# Minibinder design against a DUF371 domain-containing protein

Target sequence: MEYSFNCYGHENVISRHKTTLEFTKGKNLTLNGDCIVGVNADFDLHSIKKFIASVKSNKKIKITIKNNEKGLKEEIKAKINPDFDSDREMVIRKSDFISKRTLAINADKSAFELNKKLIEFLKGKENKVVVTLRMGWIKLK

Starting binder: QQQAEFSEEQFEDVQEEAQRTARRMQEQAQGNGADSERNLRTLREEFQELLNYLQRLQRARDRQQQ

This is the structural model for those sequences.
């Protein structure tokens, strides 16, 4: 079970926020948005809610940020927020704080911890990555 | 409904998120137009929720110290 969307880089991507990372449908990014790693995102809230429903009781998810042409990839493990309800932004947090903008909590990586080559790639406005949400690993115990 | 258990790490993380949200609010307040107003409304709401959560974490700490 998975859902994918696109987003783009921006010249002001700095990816220095130590506790969160964010994708936005907006196109504007200033240096004060140090958690934003992708702009012009094309995710659809209805489709995200379908994905959330498909995860059921196993709330563990993997979030992959990837560009195949450059061989760039990052993977984040987190716990899905079943009550996510934002049509413009999604935030992935290391903390357990939940708001309508919170897609996932208890993430193992924040914006600051992302692959440096990927972040350099995301400084280009024309550079596209695919973000994939998928059900995380399942272990008995 | 969030249930809070206190940890120093959670408190520091949420505190930092509140501070950064406040800075983004200041930036949007300087803007003009519908996008800035919508963004500010969203950030103000989240800022209040962060402050409320910090209070819940503080109360959880107080319970653990009893």
């Amino acid at each position: 079970m998975e859902y994918s969307f696109n987003c783009y880089g921006h010249e002001n991507v700095i990816s220095r926020h130590k506790t969160t990372l964010e994708f936005t449908k907006g196109k504007n990014l200033t240096l004060n948005g140090d958690c934003i790693v992708g702009v012009n995102a094309d995710f659809d809230l209805h489709s995200i809610k379908k994905f959330i429903a498909s995860v059921k009781s196993n709330k563990k998810i993997k979030i992959t940020i990837k560009n195949n042409e450059k061989g760039l990839k990052e993977e984040i493990k987190a716990k899905i927020n079943p009550d996510f309800d934002s049509d413009r932004e999604m935030v992935i947090r290391k903390s357990d704080f939940i708001s309508k903008r919170t897609l996932a909590i208890n993430a193992d990586k924040s914006a600051f911890e992302l692959n440096k080559k990927l972040i350099e790639f995301l400084k280009g406005k024309e550079n596209k990555v695919v973000v994939t949400l998928r059900m995380g690993w399942i272990k008995l115990k | 409904q969030q249930q809070a258990e206190f940890s120093e790490e959670q408190f520091e993380d949420v505190q930092e998120e509140a501070q950064r949200t406040a800075r983004r609010m200041q930036e949007q307040a300087q803007g003009n137009g519908a996008d800035s107003e919508r963004n500010l409304r969203t950030l103000r709401e989240e800022f209040q929720e962060l402050l409320n959560y910090l209070q819940r974490l503080q109360r959880a700490r107080d319970r653990q110290q009893q």

All structures here were modeled, and the binding outcomes are predictions drawn from them rather than measurements.

## The two helices and the target's R88–R101 stretch

Round 1 made the substitution D35E in binder helix 2, where the aspartate had no stable target contact. Binding was predicted to stay about the same. The longer glutamate only grazed target R88, and the starting design remained the current lead.

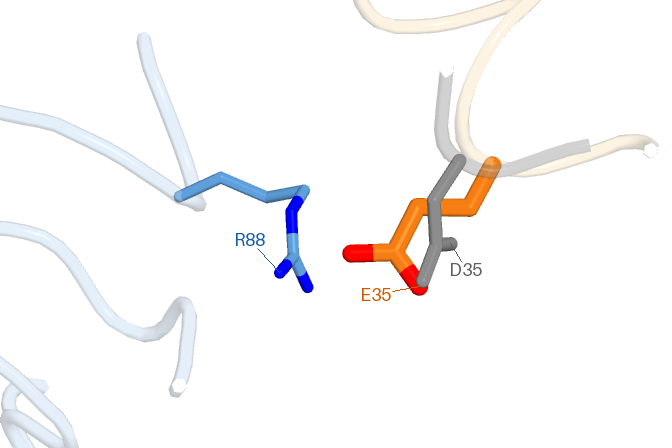
D35E beside target R88, with the old side chain gray, the new one orange and target residues blue. Only one of the repeated predictions is pictured each time, with dashes for its possible hydrogen bonds; the text follows the consensus of the predictions, so the two can differ.

Round 2 tried E17L in helix 1. The glutamate had hydrogen-bonded to target T19 and S95, touched T20 and formed a salt bridge with R93. Against the current lead, the variant lost on predicted affinity and was dropped. It had no reliable placement, plausibly because leucine cannot satisfy those polar partners.

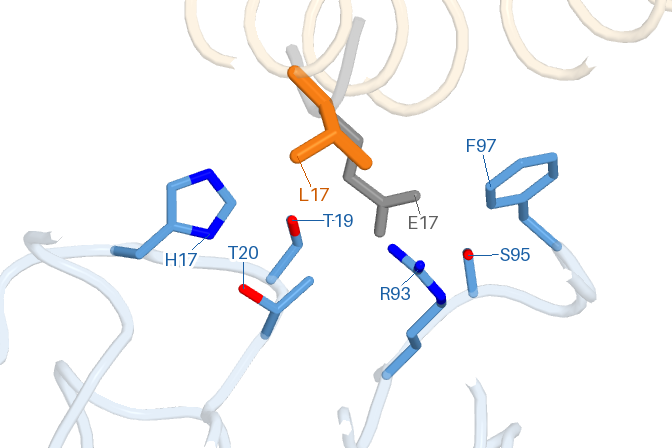
E17L with target H17, T19, T20, R93, S95 and F97.

Round 3 introduced A22G at a helix 1 position with no lasting target contact. Modeling placed it roughly level with the current lead, which stayed. Glycine made no contact either, and binder E27 stopped resting against target N32 at little apparent cost.

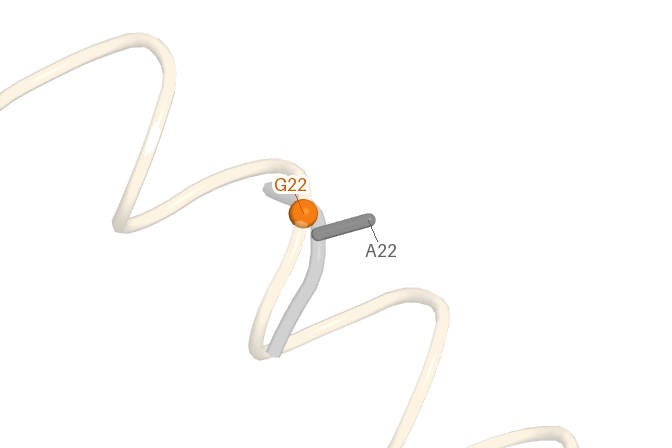
A22G, with no target residue near enough to draw.

Round 4 tested E46D in helix 2. The glutamate had paired with target R93 and R101, hydrogen-bonded to S99 and lain against F97 and R101. The predicted effect was unfavorable, and the substitution was discarded. Aspartate kept the polar bonds but lost the packing, while binder Q10 lost touch with target S95. Length seemed to matter as well as charge.

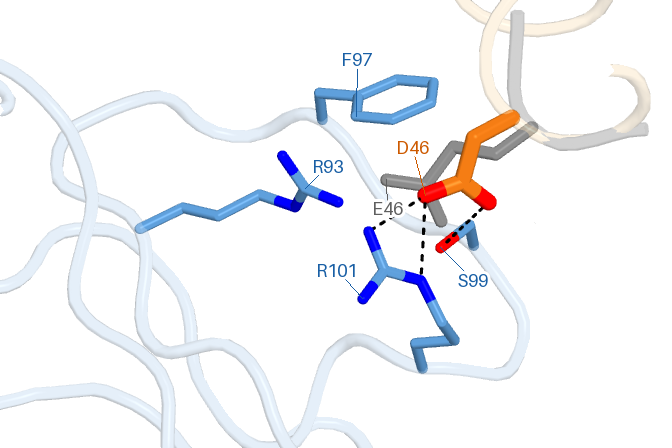
E46D with target R93, F97, S99 and R101.

Round 5 made Y53W in helix 2, replacing a tyrosine that hydrogen-bonded to target D96 and leaned on F97. This binder was predicted to stick far less well than the current lead and was rejected. No dependable complex emerged, perhaps because tryptophan is bulkier and lacks the hydroxyl.

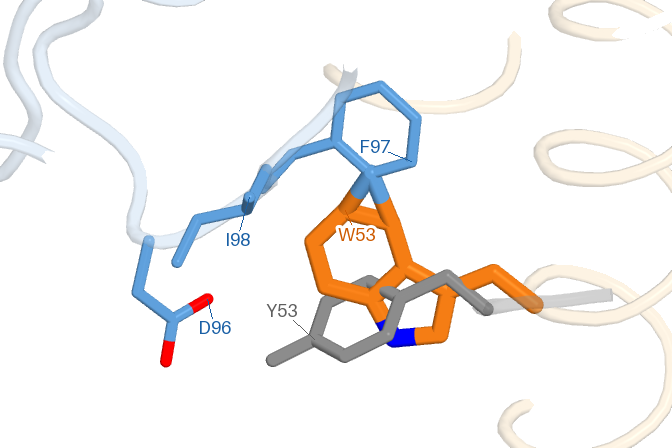
Y53W with target D96, F97 and I98.

Round 6 combined Q10N+L50F. In helix 1, Q10 had touched target S95 and D96 and bonded to the D96 backbone; in helix 2, L50 had met target F97. The variant was predicted to bind better and became the current lead. N10 kept the backbone bond and added another hydrogen bond to D96, while F50 set an aromatic ring against F97. Binder Y53 gained packing with target D96, though binder E27 lost its packing with target T30. Either substitution could have supplied the gain.

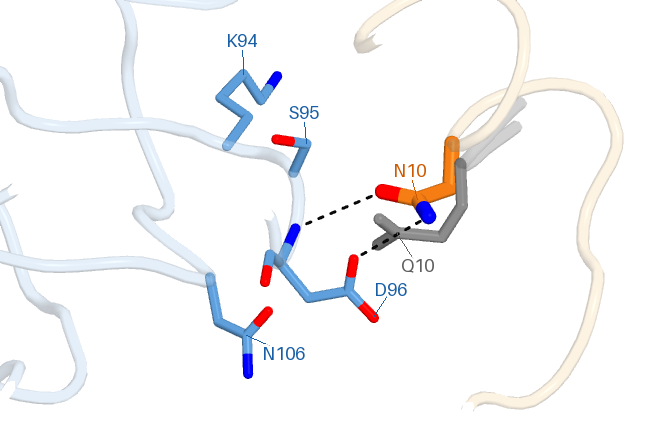
Q10N with target K94, S95, D96 and N106.

Round 7 applied E16R+E45R+E46Q+F50L. Binder E16 had brushed target H17 and T19, E45 had paired with target K100, E46 had bridged target R93 and R101, and F50 had contacted target F97. The predicted result was a large loss of binding, so none was kept. The binder found no convincing position. Removing three acids and adding two arginines probably suited this basic surface poorly, though no single cause was isolated.

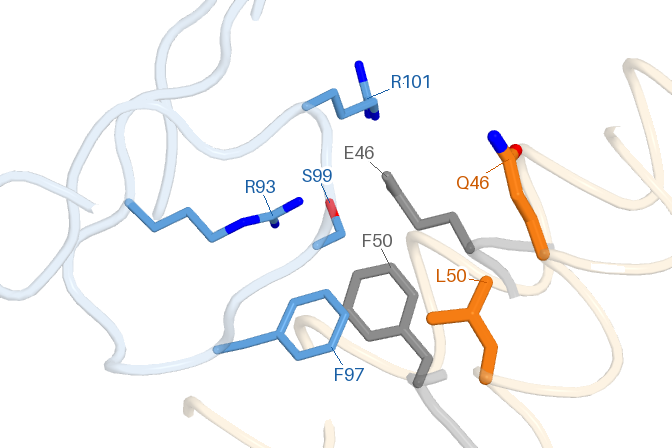
E46Q and F50L with target R93, F97, S99 and R101.

Round 8 returned to E46D, now in the N10/F50 background, where the glutamate held both target arginines, F97 and S99. Against the current lead, it lost heavily on predicted affinity and was dropped. Aspartate still reached target S99 and R101 but no longer R93 or F97, again suggesting it was too short. Binder N10 also lost its backbone bond to target D96, and binder Y53 its packing there.

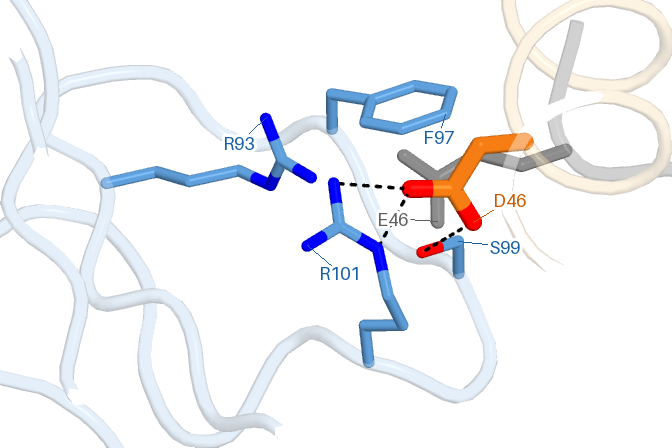
E46D with target R93, F97, S99 and R101.

## The surfaces around target T19 and F97

Round 9 made D13F in helix 1, where the aspartate had touched only target T19. Modeling placed it above the current lead, and it was carried forward. The ring spread across target T19, K94 and S95, likely burying more surface. Binder E16 settled against target T19, while the salt bridge from binder E45 to target K100 disappeared.

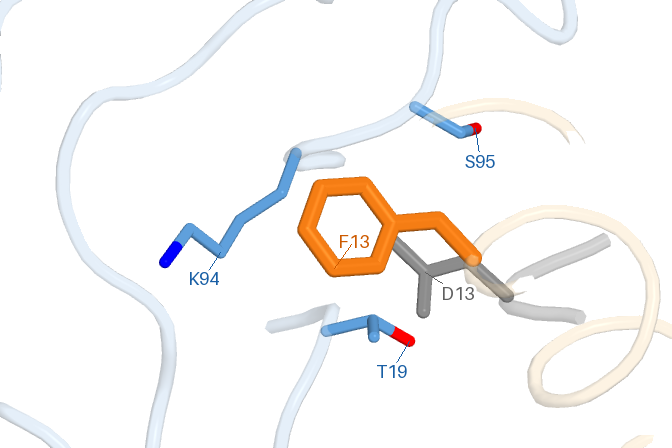
D13F with target T19, K94 and S95.

Round 10 paired R20E+E46P. In helix 1, R20 had lain against target H17 and C35 and formed a salt bridge with D34, while binder E46 had held the target arginines. The predicted effect was strongly unfavorable, and the pair was discarded. No credible placement was found. Glutamate could repel target D34, and proline both removes an acid and tends to disrupt helices, so either might have been responsible.

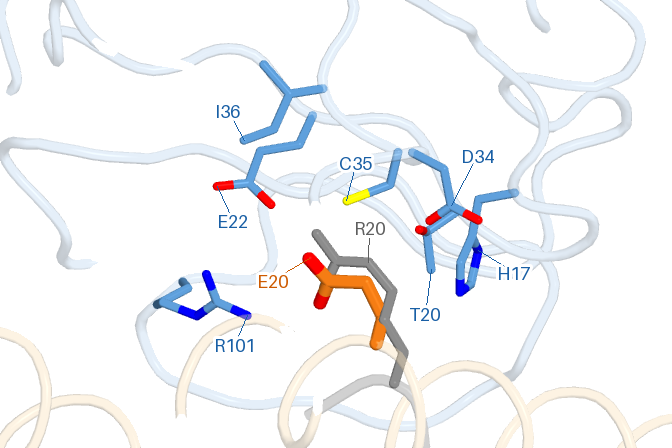
R20E with target H17, T20, E22, D34, C35, I36 and R101.

Round 11 tested E16I in helix 1, where the glutamate rested on target T19. This binder was predicted to stick better than the current lead and replaced it. Isoleucine had the same partner, so the contacts alone did not explain the gain. A nonpolar side chain may be easier to bury against the threonine's methyl group.

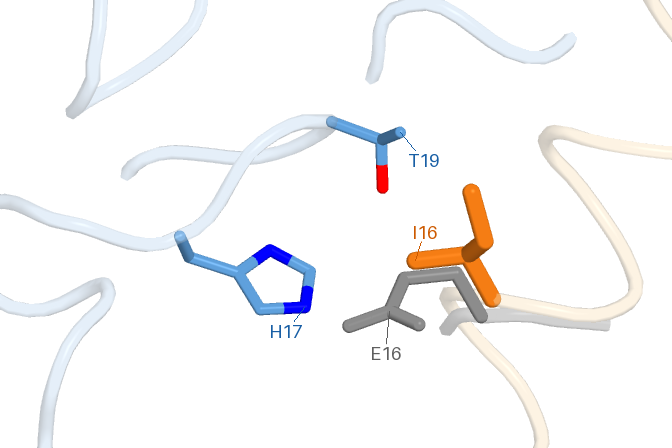
E16I with target H17 and T19.

Round 12 combined E17Q+T42D. Binder E17 had engaged target T19, T20, R93 and S95, while T42 in helix 2 had only skimmed target R101. The variant was predicted to bind about as well, and the current lead stayed. The binder sat differently, however: Q17 had no stable contact, and D42 paired with target R101 while lying near the like-charged E22. The tie therefore did not show that glutamine could do the glutamate's job.

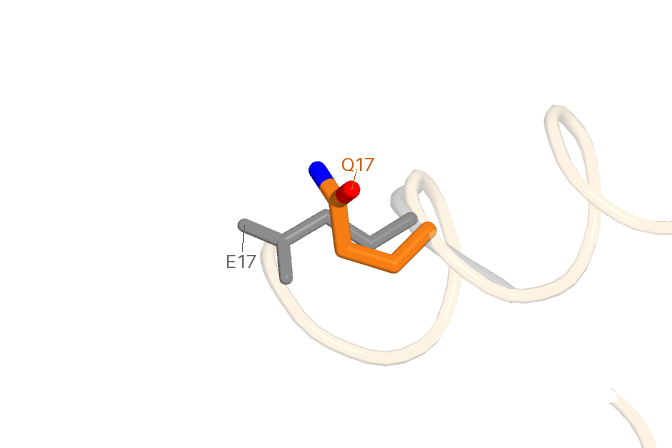
E17Q, with the old binder laid onto the new pose and no target residue close enough to draw.

Round 13 tried E46M+E49D. Binder E46 had bridged target R93 and R101, and E49, also in helix 2, had lain against target F97. A large loss of binding was predicted, and neither was retained. The complex could not be modeled reliably. Methionine cannot form salt bridges, and the shorter aspartate might also have fallen short of F97.

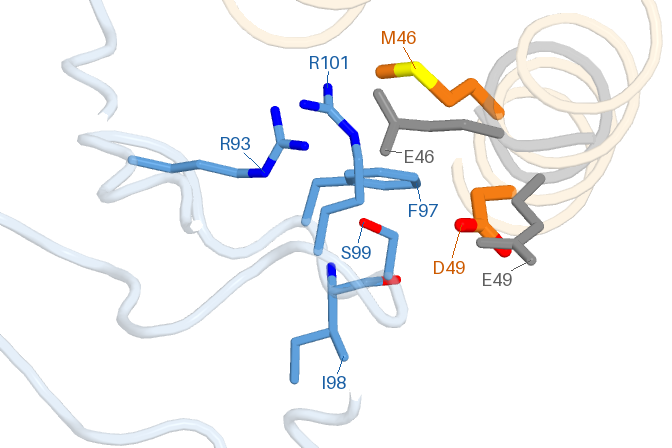
E46M and E49D laid onto the earlier pose, with target R93, F97, I98, S99 and R101.

## Target H17 and the T30–C35 loop

Round 14 made R20H+D35E. Binder R20 had contacted target H17, D34 and C35, while D35 had no steady partner. The variant won on predicted affinity and became the current lead. Histidine stayed against H17 and C35 and traded the D34 salt bridge for a hydrogen bond. Binder E35 grazed target R88, and binder E27 gained packing and a hydrogen bond with target T30. The earlier tie for D35E pointed toward R20H as the cause, although the background had since changed.

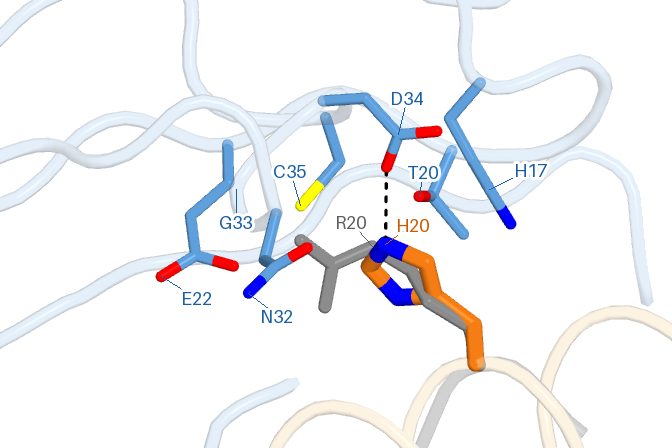
R20H with target H17, T20, E22, N32, G33, D34 and C35.

Round 15 applied H20L+E27D+N39L+A60L. Binder H20 had met target H17, D34 and C35, and E27 in helix 1 had bonded to target T30 and N32. N39 and A60 in helix 2 had no stable contacts. Modeling placed the variant above the current lead, and all four were kept.

L20 still lay against target H17 and C35, while binder R23 picked up a salt bridge to target D34. D27 preserved both hydrogen bonds, L39 brushed target E89, and L60 stayed clear. Binder R38 gained contact with target R88, and binder E35 came near the like-charged target E89. Position 20 apparently needed no polar group in this setting, but the gain could not be assigned to one substitution.

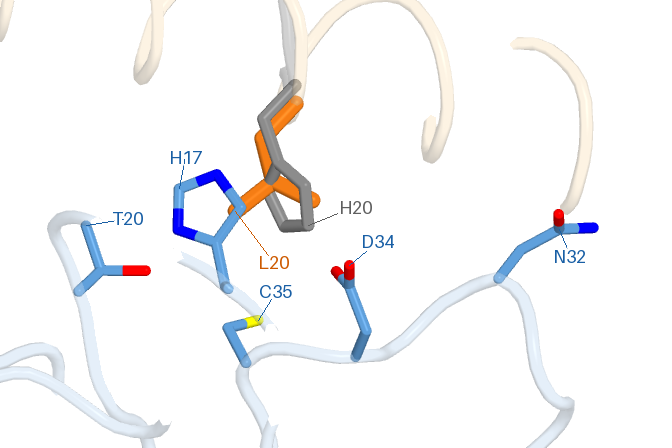
H20L with target H17, T20, N32, D34 and C35.

## The charged patch of target E22, R93 and R101

Round 16 combined V14A+E46I+E49N+Y53R. In helix 1, V14 had grazed target S95 and D96. Binder E46 had held the target arginines, E49 and Y53 had touched target F97, and Y53 had bonded to target D96. The predicted effect was strongly unfavorable, and the set was rejected. No trustworthy complex formed, plausibly because so many contacts around F97 were disturbed together.

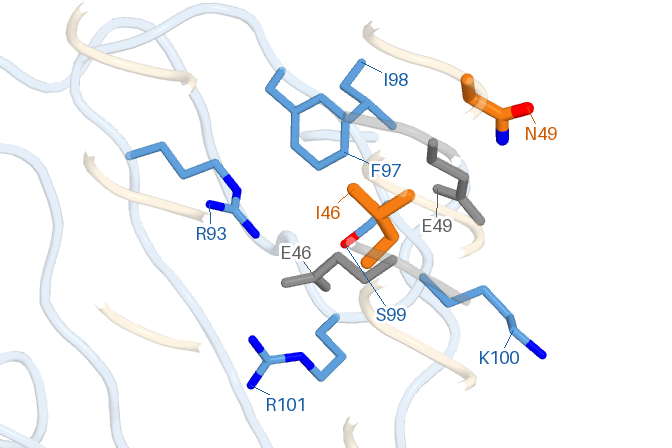
E46I and E49N laid onto the earlier pose, with target R93, F97, I98, S99, K100 and R101.

Round 17 tested E17M, replacing the glutamate that linked target T19, T20, R93 and S95. This binder was predicted to stick far less well than the current lead and was dropped. It shifted position, and methionine found no lasting partner. As with leucine, the missing carboxylate was the likely cause.

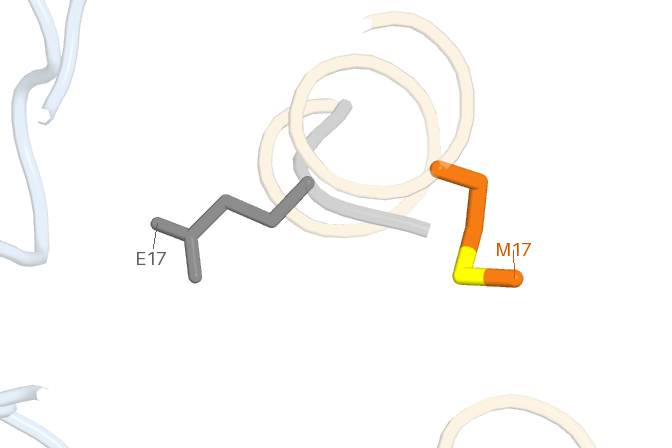
E17M, with the old binder laid onto the new pose and no target residue near enough to draw.

Round 18 made E46I alone, removing the glutamate that contacted target R93, F97, S99 and R101. The variant was predicted to be much less able to bind and was discarded. It had no reliable placement, probably because isoleucine offers neither charge nor hydrogen bonding. This substitution could thus have sufficed for the loss in round 16.

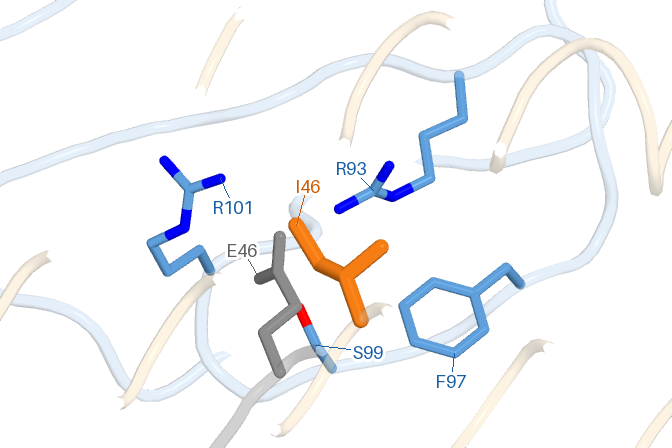
E46I laid onto the earlier pose, with target R93, F97, S99 and R101.

Round 19 tried R24I in helix 1. The arginine had formed a salt bridge with target E22 while sitting near the like-charged R101. A large loss of binding was predicted, and the current lead stayed. The binder moved, and isoleucine made no stable contact. The salt bridge seemingly helped position the helix and outweighed any repulsion.

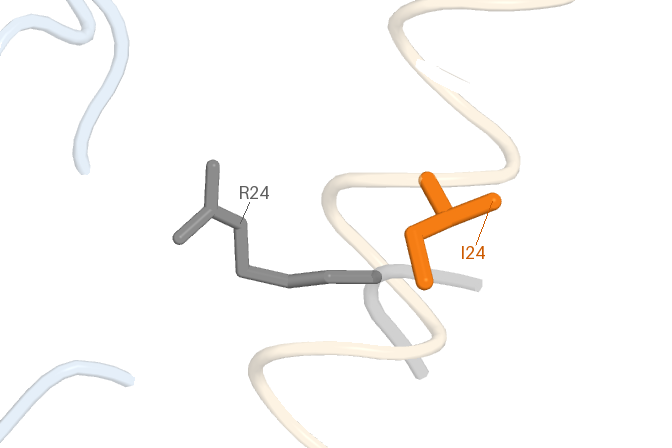
R24I, with the old binder laid onto the new pose and no target residue within drawing range.

## The complete complex

The best design came from round 15 and carried Q10N+D13F+E16I+R20L+E27D+D35E+N39L+L50F+A60L. Its interface was modeled with confidence, and it was predicted to bind far better than the start.

Final binder: QQQAEFSEENFEFVQIEAQLTARRMQDQAQGNGAESERLLRTLREEFQEFLNYLQRLQRLRDRQQQ

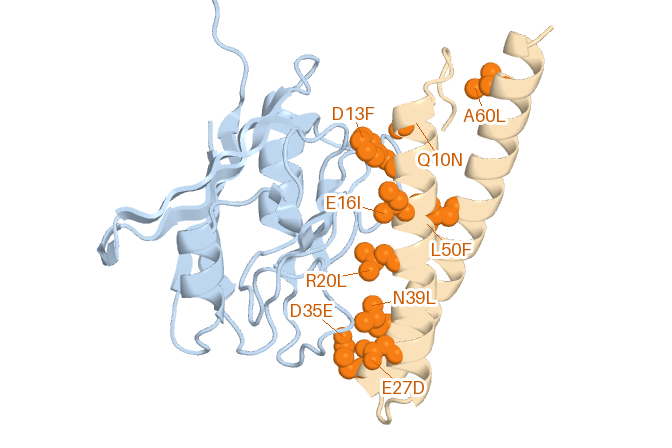
The final complex, with the target pale blue, the binder pale orange and side chains differing from the start as orange spheres.

## What the target wants

The predictions favored three charged anchors on the binder: E46 between target R93 and R101, E17 against target T19, R93 and S95, and R24 opposite target E22. Around them, they favored nonpolar side chains, with F13 and I16 on target T19, and Y53 spanning target D96 and F97.

Binder N10 at target D96, F50 at target F97, L20 at target H17 and C35, and D27 at target T30 and N32 also fitted, though each arrived alongside other substitutions. Changes at binder positions 22 and 35 mattered little alone.

The predictions argued against shortening or neutralizing binder E46, putting nonpolar residues at 17 or 24, and replacing Y53 with tryptophan.